Interviewer: The target is a bacterial SCP2 domain-containing protein, with this sequence: MSADQVAAVLARLPELVNRREPLVRRGRFFSGEFLVEADGVPVHVKVHEGRIETVEKGPFRMRAWRFAIRAEADAWLRFWEPVPAPGYHDVIAMGRLGVARLEGDLQPLMANLRYIKEVLASPRGTVGAR

The starting minibinder has this sequence: FSPLTPEDVRYEARAIEVAREILRSQGYEPPEEIEAYPFRNSEGRPVVGVYPHEDIYISVELNEDSLAVRKATFLLIPNKREIIIYDENQ

Co-folded model of the target and the binder:
């Protein structure tokens, strides 16, 4: 999987997340911005009260974000498999395994962990299965 | 996040113990199994994020040597009510 393909998957987050009222409600107290990066290509995700407001592929000159999750594009492919391998089932596990790097202000990530996990996992089953 | 160390296991165990006490103090019965996530804050200090329930987040910052609680907070997520339970600097 390429970084451009990862960005294309993430571009679908508004469609995949915003129609799911229980998920939006789970995140209703989270508003903020974060990066998802694949092979050095950042994607900026802005959330307003649990709804995905914008998704923009970089590079960026000066863009605010609170936390970032960085990995190789192939790690994101494994993460989005319908039944991910051990260590690829969520972004915290990927960080523990060393295949992802979580950086920045992690407090909003941890305080909204279940929401963020579900948002990032929402493309599962819609990415080219193998 | 980084791979868990033996120190992280000790931090996790201590933080879960602290979280159970905090839960009872706030009128909640602690569940049998509790999700916990040890990490380091920007100062390199051990912190454990504890999820005893989908709507409750407890943050426990520990002294890395003594395991004394440096700061602990209780957050009730649906109401966004955060309470500082303990802060050694207050």
């Amino acid at each position: 999987m390429s970084a451009d393909q990862v960005a294309a998957v993430l571009a679908r987050l508004p469609e995949l997340v915003n129609r799911r009222e229980p998920l939006v409600r789970r995140g209703r107290f989270f508003s903020g911005e974060f990066l998802v990066e694949a092979d050095g290509v950042p994607v900026h995700v802005k959330v307003h009260e649990g709804r995905i407001e914008t998704v923009e592929k970089g590079p960026f000159r000066m863009r605010a974000w609170r936390f970032a999750i960085r990995a190789e594009a192939d790690a994101w492919l494994r993460f989005w498999e319908p039944v991910p391998a051990p260590g690829y089932h969520d972004v915290i596990a990927m960080g523990r395994l060393g295949v992802a790097r979580l950086e920045g202000d992690l407090q909003p990530l941890m305080a909204n962990l279940r929401y963020i996990k579900e948002v990032l996992a929402s493309p599962r089953g819609t990415v080219g299965a193998r | 996040f980084s791979p868990l160390t033996p120190e992280d296991v000790r931090y996790e165990a201590r933080a879960i113990e602290v979280a159970r006490e905090i839960l009872r103090s706030q009128g909640y019965e602690p569940p049998e199994e509790i999700e916990a996530y040890p990490f380091r804050n920007s100062e390199g200090r051990p912190v454990v994020g504890v999820y005893p329930h989908e709507d409750i987040y407890i943050s426990v910052e520990l002294n890395e040597d003594s395991l004394a609680v440096r700061k602990a907070t209780f957050l009730l997520i649906p109401n966004k009510r955060e309470i500082i339970i303990y802060d050694e600097n207050q």

Designer: All the structures and outcomes here are computed predictions, and none comes from measurement.

Interviewer: The first variant pairs Tyr51Val with Glu54Met. The binder's Tyr51, on strand 2, rests against the target's Met110 and Leu113 and hydrogen-bonds to their backbone and that of Ala111. The binder's loop residue Glu54 lies against target Arg114. How does affinity respond?

Designer: Predicted affinity decreases, so the starting design remains the current lead. The variant has no reliable pose to inspect. Valine lacks tyrosine's reach and hydroxyl, which may matter, but either replacement could be responsible.

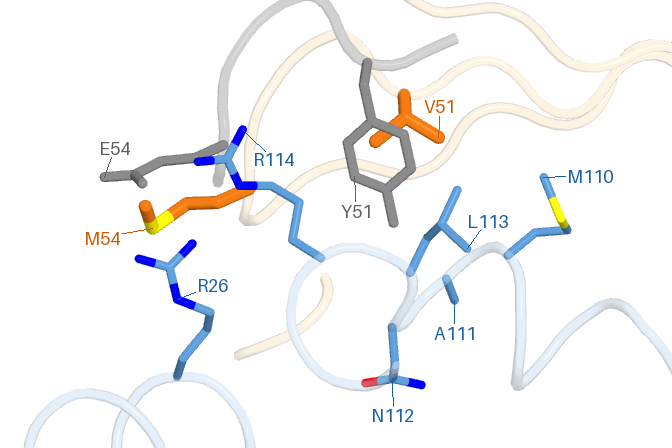
Tyr51Val and Glu54Met, with old side chains gray, new ones orange, and target Arg26 and Met110 through Arg114 blue. Here and below, any dashes link polar atoms that lie close in one sampled model; some don't hold up in repeat predictions, and the text doesn't count them.

Interviewer: Take Leu4Asp with Tyr57Leu. The binder's Leu4, in a loop, touches target Arg96, while its Tyr57, on strand 3, covers target Met110 and Ala111. Tighter, looser or the same?

Designer: Looser, by prediction, and the binder's placement becomes uncertain. Both replacements could remove useful packing surface, but their effects can't be separated.

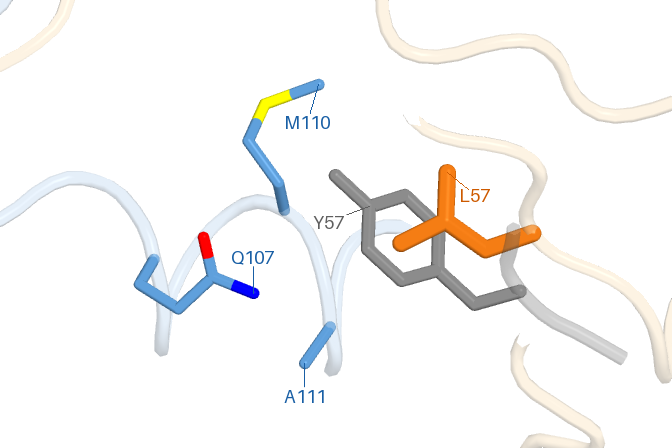
Tyr57Leu beside target Gln107, Met110 and Ala111.

Interviewer: Leu4Glu alone puts an acid where the binder's leucine meets target Arg96. Hypothetically, would that leave the binder worse at holding the target, or better?

Designer: Worse, according to the prediction. A salt bridge might seem possible, but no dependable pose emerges to support one. I infer that leucine's nonpolar contact with the arginine suits this spot better than an opposite charge does.

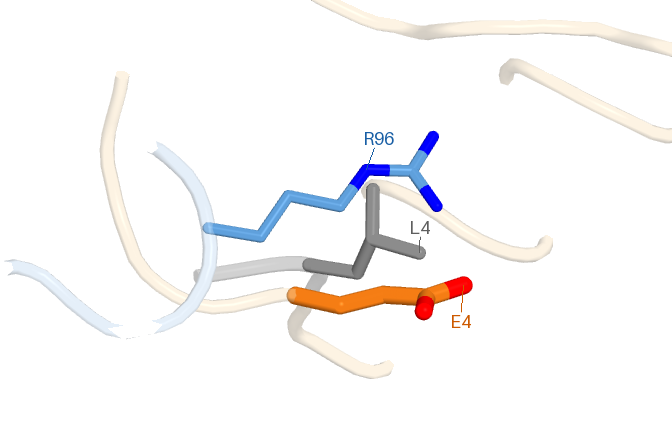
Leu4Glu beside target Arg96.

Interviewer: The binder's Phe1, at the tip of that loop, nestles among target Ile92, Gly95, Arg96, Leu102, Leu106 and Met110. What is the net effect of Phe1His?

Designer: A net loss in modelled binding, with no well-defined arrangement of the complex. Histidine keeps a ring but is smaller and more polar, probably a poor match for this largely hydrophobic pocket.

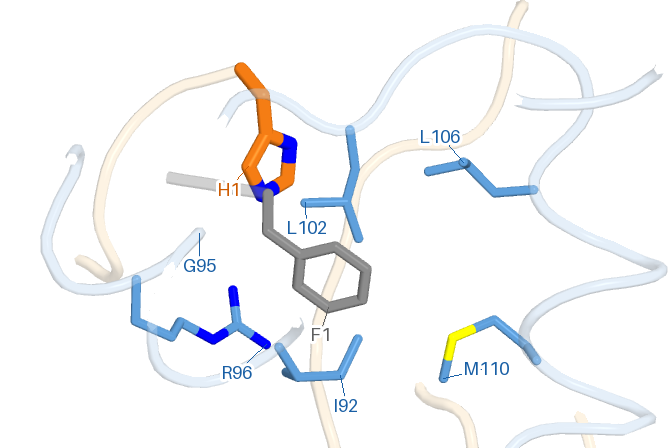
Phe1His laid onto the earlier design's pose, among target Ile92, Gly95, Arg96, Leu102, Leu106 and Met110.

Interviewer: The binder's loop residue Ser42 has no consistent contact with the target. Does Ser42Leu disrupt association?

Designer: No, association is predicted to be strongly promoted, and this variant becomes the current lead. Leu42 settles against target Asp105, and binder Phe39 gains contact with target Gln107. Binder Tyr37 loses its hydrogen bond to target Lys117, and binder Tyr51 loses those to the backbone of target Ala111 and Leu113. The broader packing surface apparently outweighs these losses.

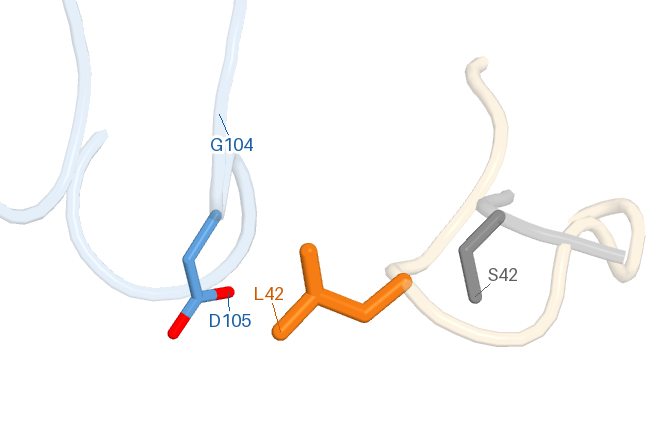
Ser42Leu beside target Gly104 and Asp105.

Interviewer: Back in the hydrophobic pocket that holds the binder's Phe1, is Phe1Met a gain-of-affinity replacement?

Designer: No, predicted affinity is about unchanged, so Phe1 stays. Methionine still touches target Ile92, Arg96, Leu102 and Leu106, gives up Gly95 and Met110, and adds a backbone-to-backbone hydrogen bond with Leu102. Set beside the histidine result, this suggests that nonpolar bulk matters more than a ring.

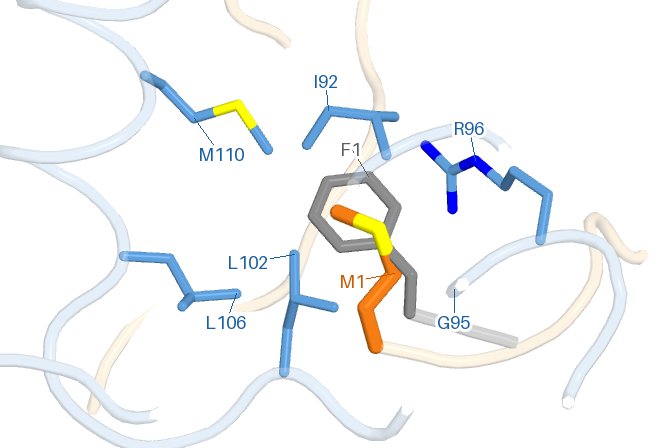
Phe1Met among target Ile92, Gly95, Arg96, Leu102, Leu106 and Met110.

Interviewer: In the current lead, Leu42 touches target Asp105, and Tyr51 sits against target Met110 and Leu113, hydrogen-bonding to the Met110 backbone. How do Leu42Tyr and Tyr51Asp together affect affinity?

Designer: Computed affinity decreases sharply, and the binder can't be placed with confidence. A short, charged aspartate seems ill suited to that nonpolar patch, though the bulkier tyrosine at position 42 may also contribute.

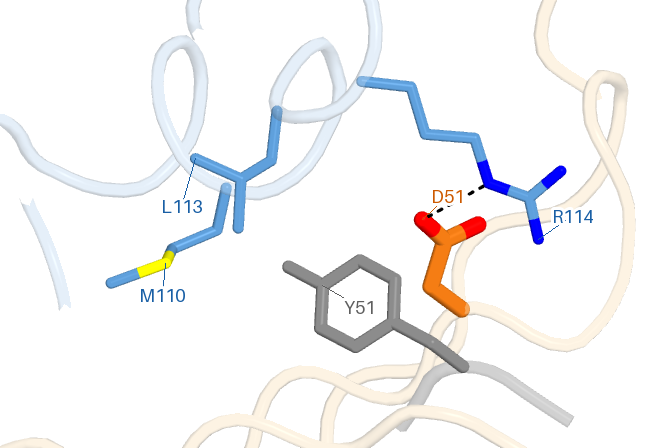
Tyr51Asp beside target Met110, Leu113 and Arg114.

Interviewer: What is your verdict on Tyr57Arg, which replaces the ring lying over target Met110 and Ala111?

Designer: Much looser, in the prediction. Arginine still touches both residues and hydrogen-bonds to the Met110 backbone. Nearby salt bridges rearrange: binder Glu54 leaves target Arg114 for Arg26, and binder Glu35 pairs with Arg114. The contacts alone don't explain so large a loss. Possibly a charged group is costly to bury where an aromatic ring fits.

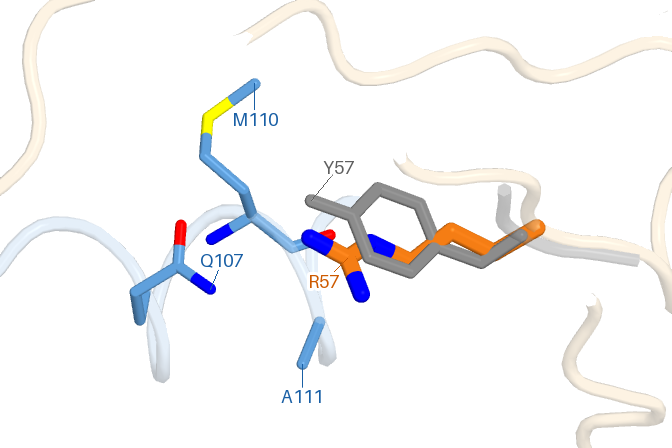
Tyr57Arg beside target Gln107, Met110 and Ala111.

Interviewer: The binder's Tyr51 both contacts target Met110 and Leu113 and bonds to the Met110 backbone. Would the binder fare worse with Tyr51Met alone, or better?

Designer: Far worse, in predicted binding. Methionine keeps contact with both residues but loses the hydrogen bond, and binder Phe1 slips away from target Arg96. Hydrophobicity alone seems insufficient at position 51, which probably needs the rigid ring, the hydroxyl or both.

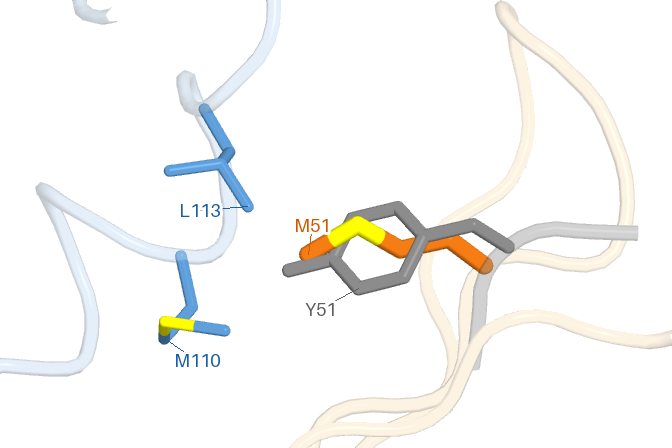
Tyr51Met beside target Met110 and Leu113.

Interviewer: The binder's Phe39, on strand 1, presses against target Leu106, Gln107 and Met110. What is the net effect of Phe39Ala?

Designer: A large net loss in predicted binding, leaving no trustworthy pose. Alanine's methyl group presumably can't fill the space the ring occupies against this helical surface.

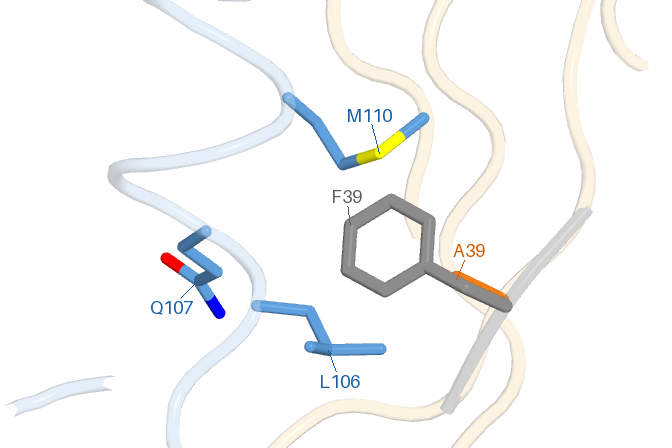
Phe39Ala laid onto the earlier design's pose, beside target Leu106, Gln107 and Met110.

Interviewer: Leu4His and Tyr57Gln change the leucine on target Arg96 and the tyrosine on target Met110 and Ala111. Does the pair disrupt association?

Designer: Yes, modelled association is disrupted. His4 only grazes Arg96, and Gln57 trades the ring's packing for a hydrogen bond to the Ala111 backbone. Binder Glu54 also loses its salt bridge to target Arg114. Reduced packing is a plausible cause, but I can't assign it to one replacement.

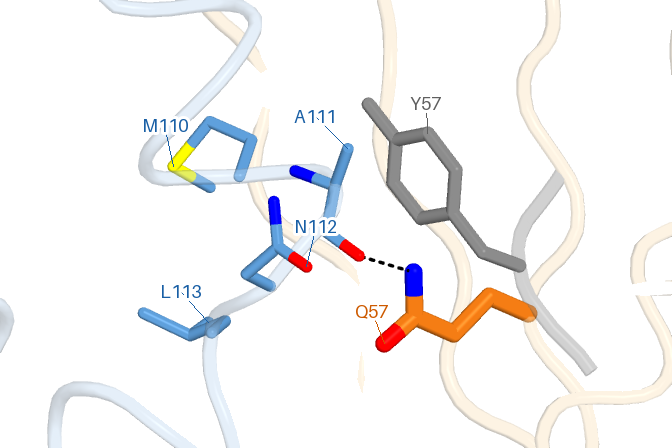
Tyr57Gln beside target Met110, Ala111, Asn112 and Leu113.

Interviewer: The binder's Phe1 occupies its pocket, while its Pro38, on strand 1, just brushes target Arg96. Does Phe1Gln with Pro38Glu gain affinity?

Designer: No, it reduces predicted affinity, and the binder shifts. Gln1 lies outside the pocket, skimming target Pro86 and His89, while Glu38 hardly reaches target Ile92 and Arg96. The binder's Leu4 and Tyr37 also lose packing. Loss of a hydrophobic anchor would fit the histidine result, though Pro38Glu may share the blame.

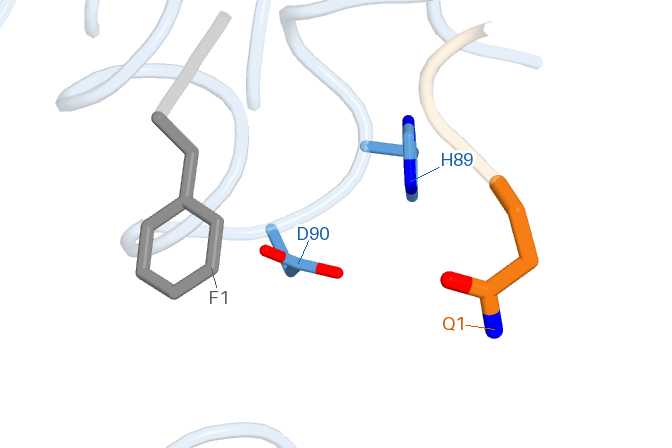
Phe1Gln near target His89 and Asp90, with the old binder laid onto the new pose.

Interviewer: The binder's loop residue Ser2 makes a backbone hydrogen bond to target Arg96. How does Ser2Gly affect affinity?

Designer: Predicted affinity increases, making this the current lead, with Leu42 retained. Glycine keeps the same hydrogen bond, so the contacts don't explain the gain. Its greater backbone freedom may let the loop seat the neighbouring Phe1 with less strain.

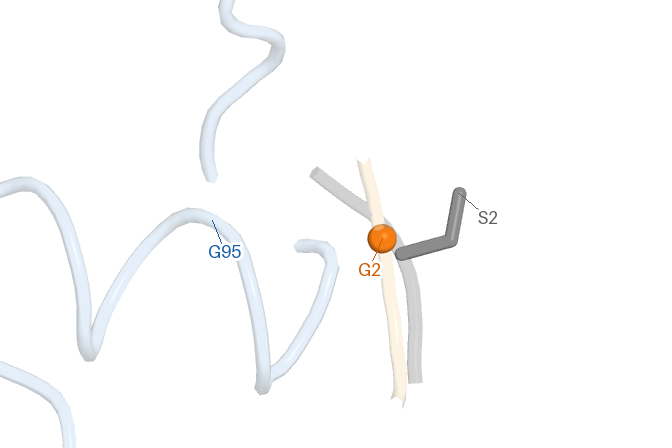
Ser2Gly beside target Gly95.

Interviewer: The binder's Pro78, in a loop, has a backbone hydrogen bond to target Arg28, and its Lys80, on strand 5, leans on target Phe29. Is Pro78Asp with Lys80Gly tighter, looser or the same?

Designer: Tighter, as modelled, and both replacements join the current lead. Asp78 keeps the backbone bond and adds a salt bridge to Arg28, while Gly80 has little contact with Phe29. The charge pairing may help, as may removing a lysine near the arginine, but neither replacement is tested alone.

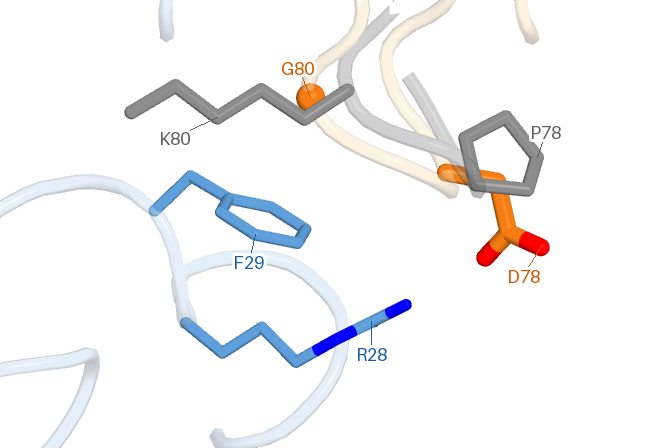
Pro78Asp and Lys80Gly beside target Arg28 and Phe29.

Interviewer: The binder's Glu54 now only brushes target Arg114, and its Asp78 pairs with target Arg28. Would Glu54Arg with Asp78Glu give a worse binder or a better one?

Designer: Neither, by prediction, so the current lead stands. Glu78 preserves both the backbone bond and the salt bridge, while Arg54 brings a like charge close to Arg114. Both positions may be tolerant, or opposing effects may cancel.

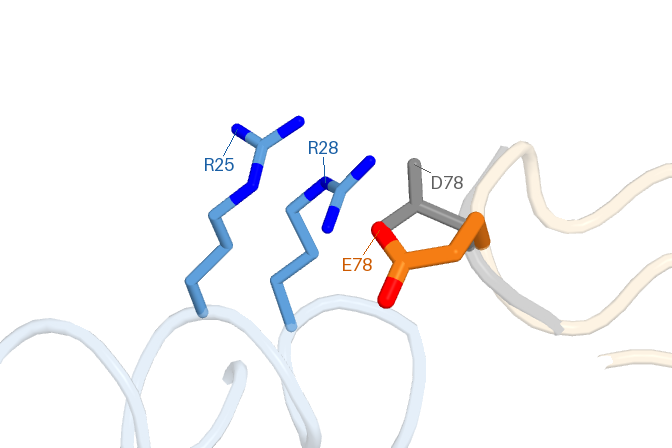
Asp78Glu beside target Arg25 and Arg28.

Interviewer: The binder's Gly2 holds target Arg96 through a backbone hydrogen bond. What is the net effect of Gly2Gln?

Designer: A net loss in computed binding. The hydrogen bond survives, so the contacts offer no explanation. As with serine, carrying a side chain may restrict the shapes this loop can comfortably take.

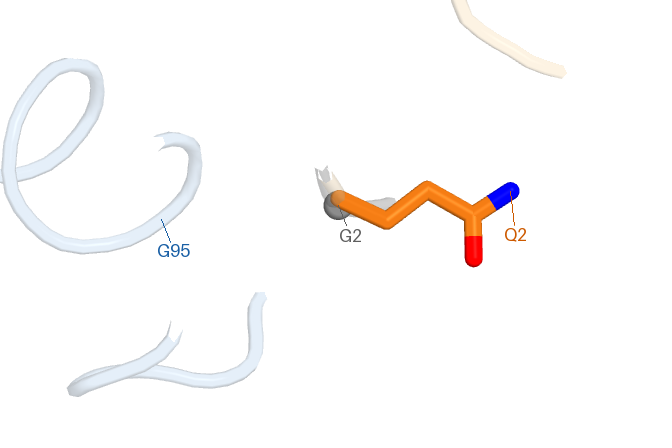
Gly2Gln beside target Gly95.

Interviewer: Does Gly2Asp, placing an acid at that same link to target Arg96, disrupt association?

Designer: Yes, association is expected to weaken. Asp2 loses the bond, forms no salt bridge and merely grazes target Gly95. Binder Pro38 also loses its backbone bond to Arg96, although binder Phe1 gains one with target Leu102. Again, backbone shape seems to matter more here than side-chain chemistry.

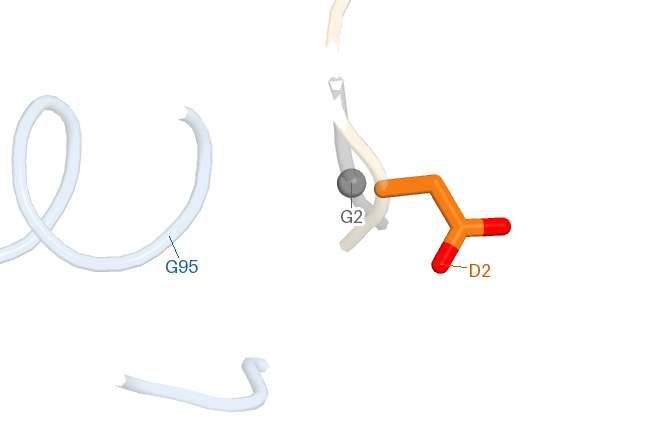
Gly2Asp beside target Gly95.

Interviewer: The binder's loop residue Asn79 makes only faint contact with target Arg28 and Phe29. Is Asn79Phe a gain-of-affinity replacement?

Designer: No, predicted affinity is essentially unchanged, and Asn79 stays. The new ring scarcely meets Phe29, and binder Asp78 loses its salt bridge to Arg28. An added ring probably offers little unless it packs closely, and the result also cautions against giving that salt bridge too much credit.

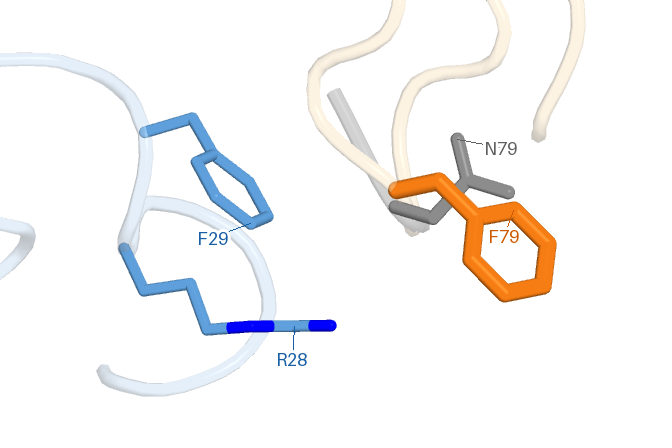
Asn79Phe beside target Arg28 and Phe29.

Interviewer: Which design ranks best overall?

Designer: The one carrying Ser2Gly, Ser42Leu, Pro78Asp and Lys80Gly. It is predicted to bind far better than the start, with a confidently modelled interface. Its sequence is: FGPLTPEDVRYEARAIEVAREILRSQGYEPPEEIEAYPFRNLEGRPVVGVYPHEDIYISVELNEDSLAVRKATFLLIDNGREIIIYDENQ

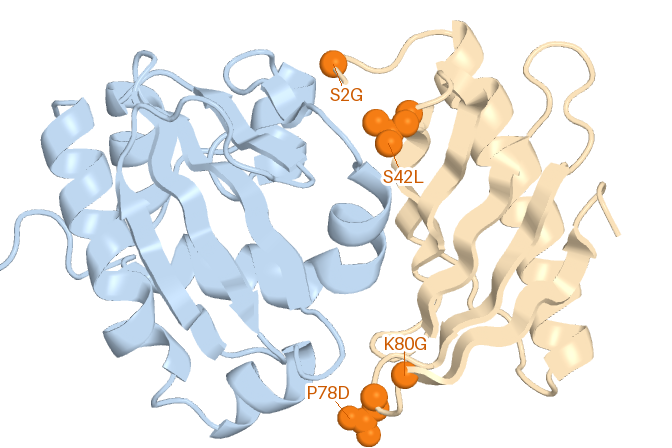
The whole final complex, with the target pale blue, the binder pale orange and the side chains that differ from the start as orange spheres.

Interviewer: What does this target want from a binder?

Designer: The predictions favor hydrophobic and aromatic coverage of the target's helical surface around Ile92, Leu106, Met110 and Leu113. On the binder, that means phenylalanine or methionine at position 1, phenylalanine at 39, and tyrosines at 51 and 57, with Tyr51 also hydrogen-bonding to the target backbone. The binder's Tyr37 adds packing and its Glu35 pairs with target Arg114, though neither is varied here.

Around that core, they favor leucine at binder position 42 against target Gly104 and Asp105, and glycine at 2 and leucine at 4 beside target Arg96. An acid at 78, facing target Arg28, is favored in combination with glycine at 80.

They disfavor polar residues at position 1, shrinking Phe39, methionine at 51, charge at 4 or 57, and every side chain tried at 2. Across these predictions, a possible new hydrogen bond or salt bridge is a poor reason to give up a well-packed side chain.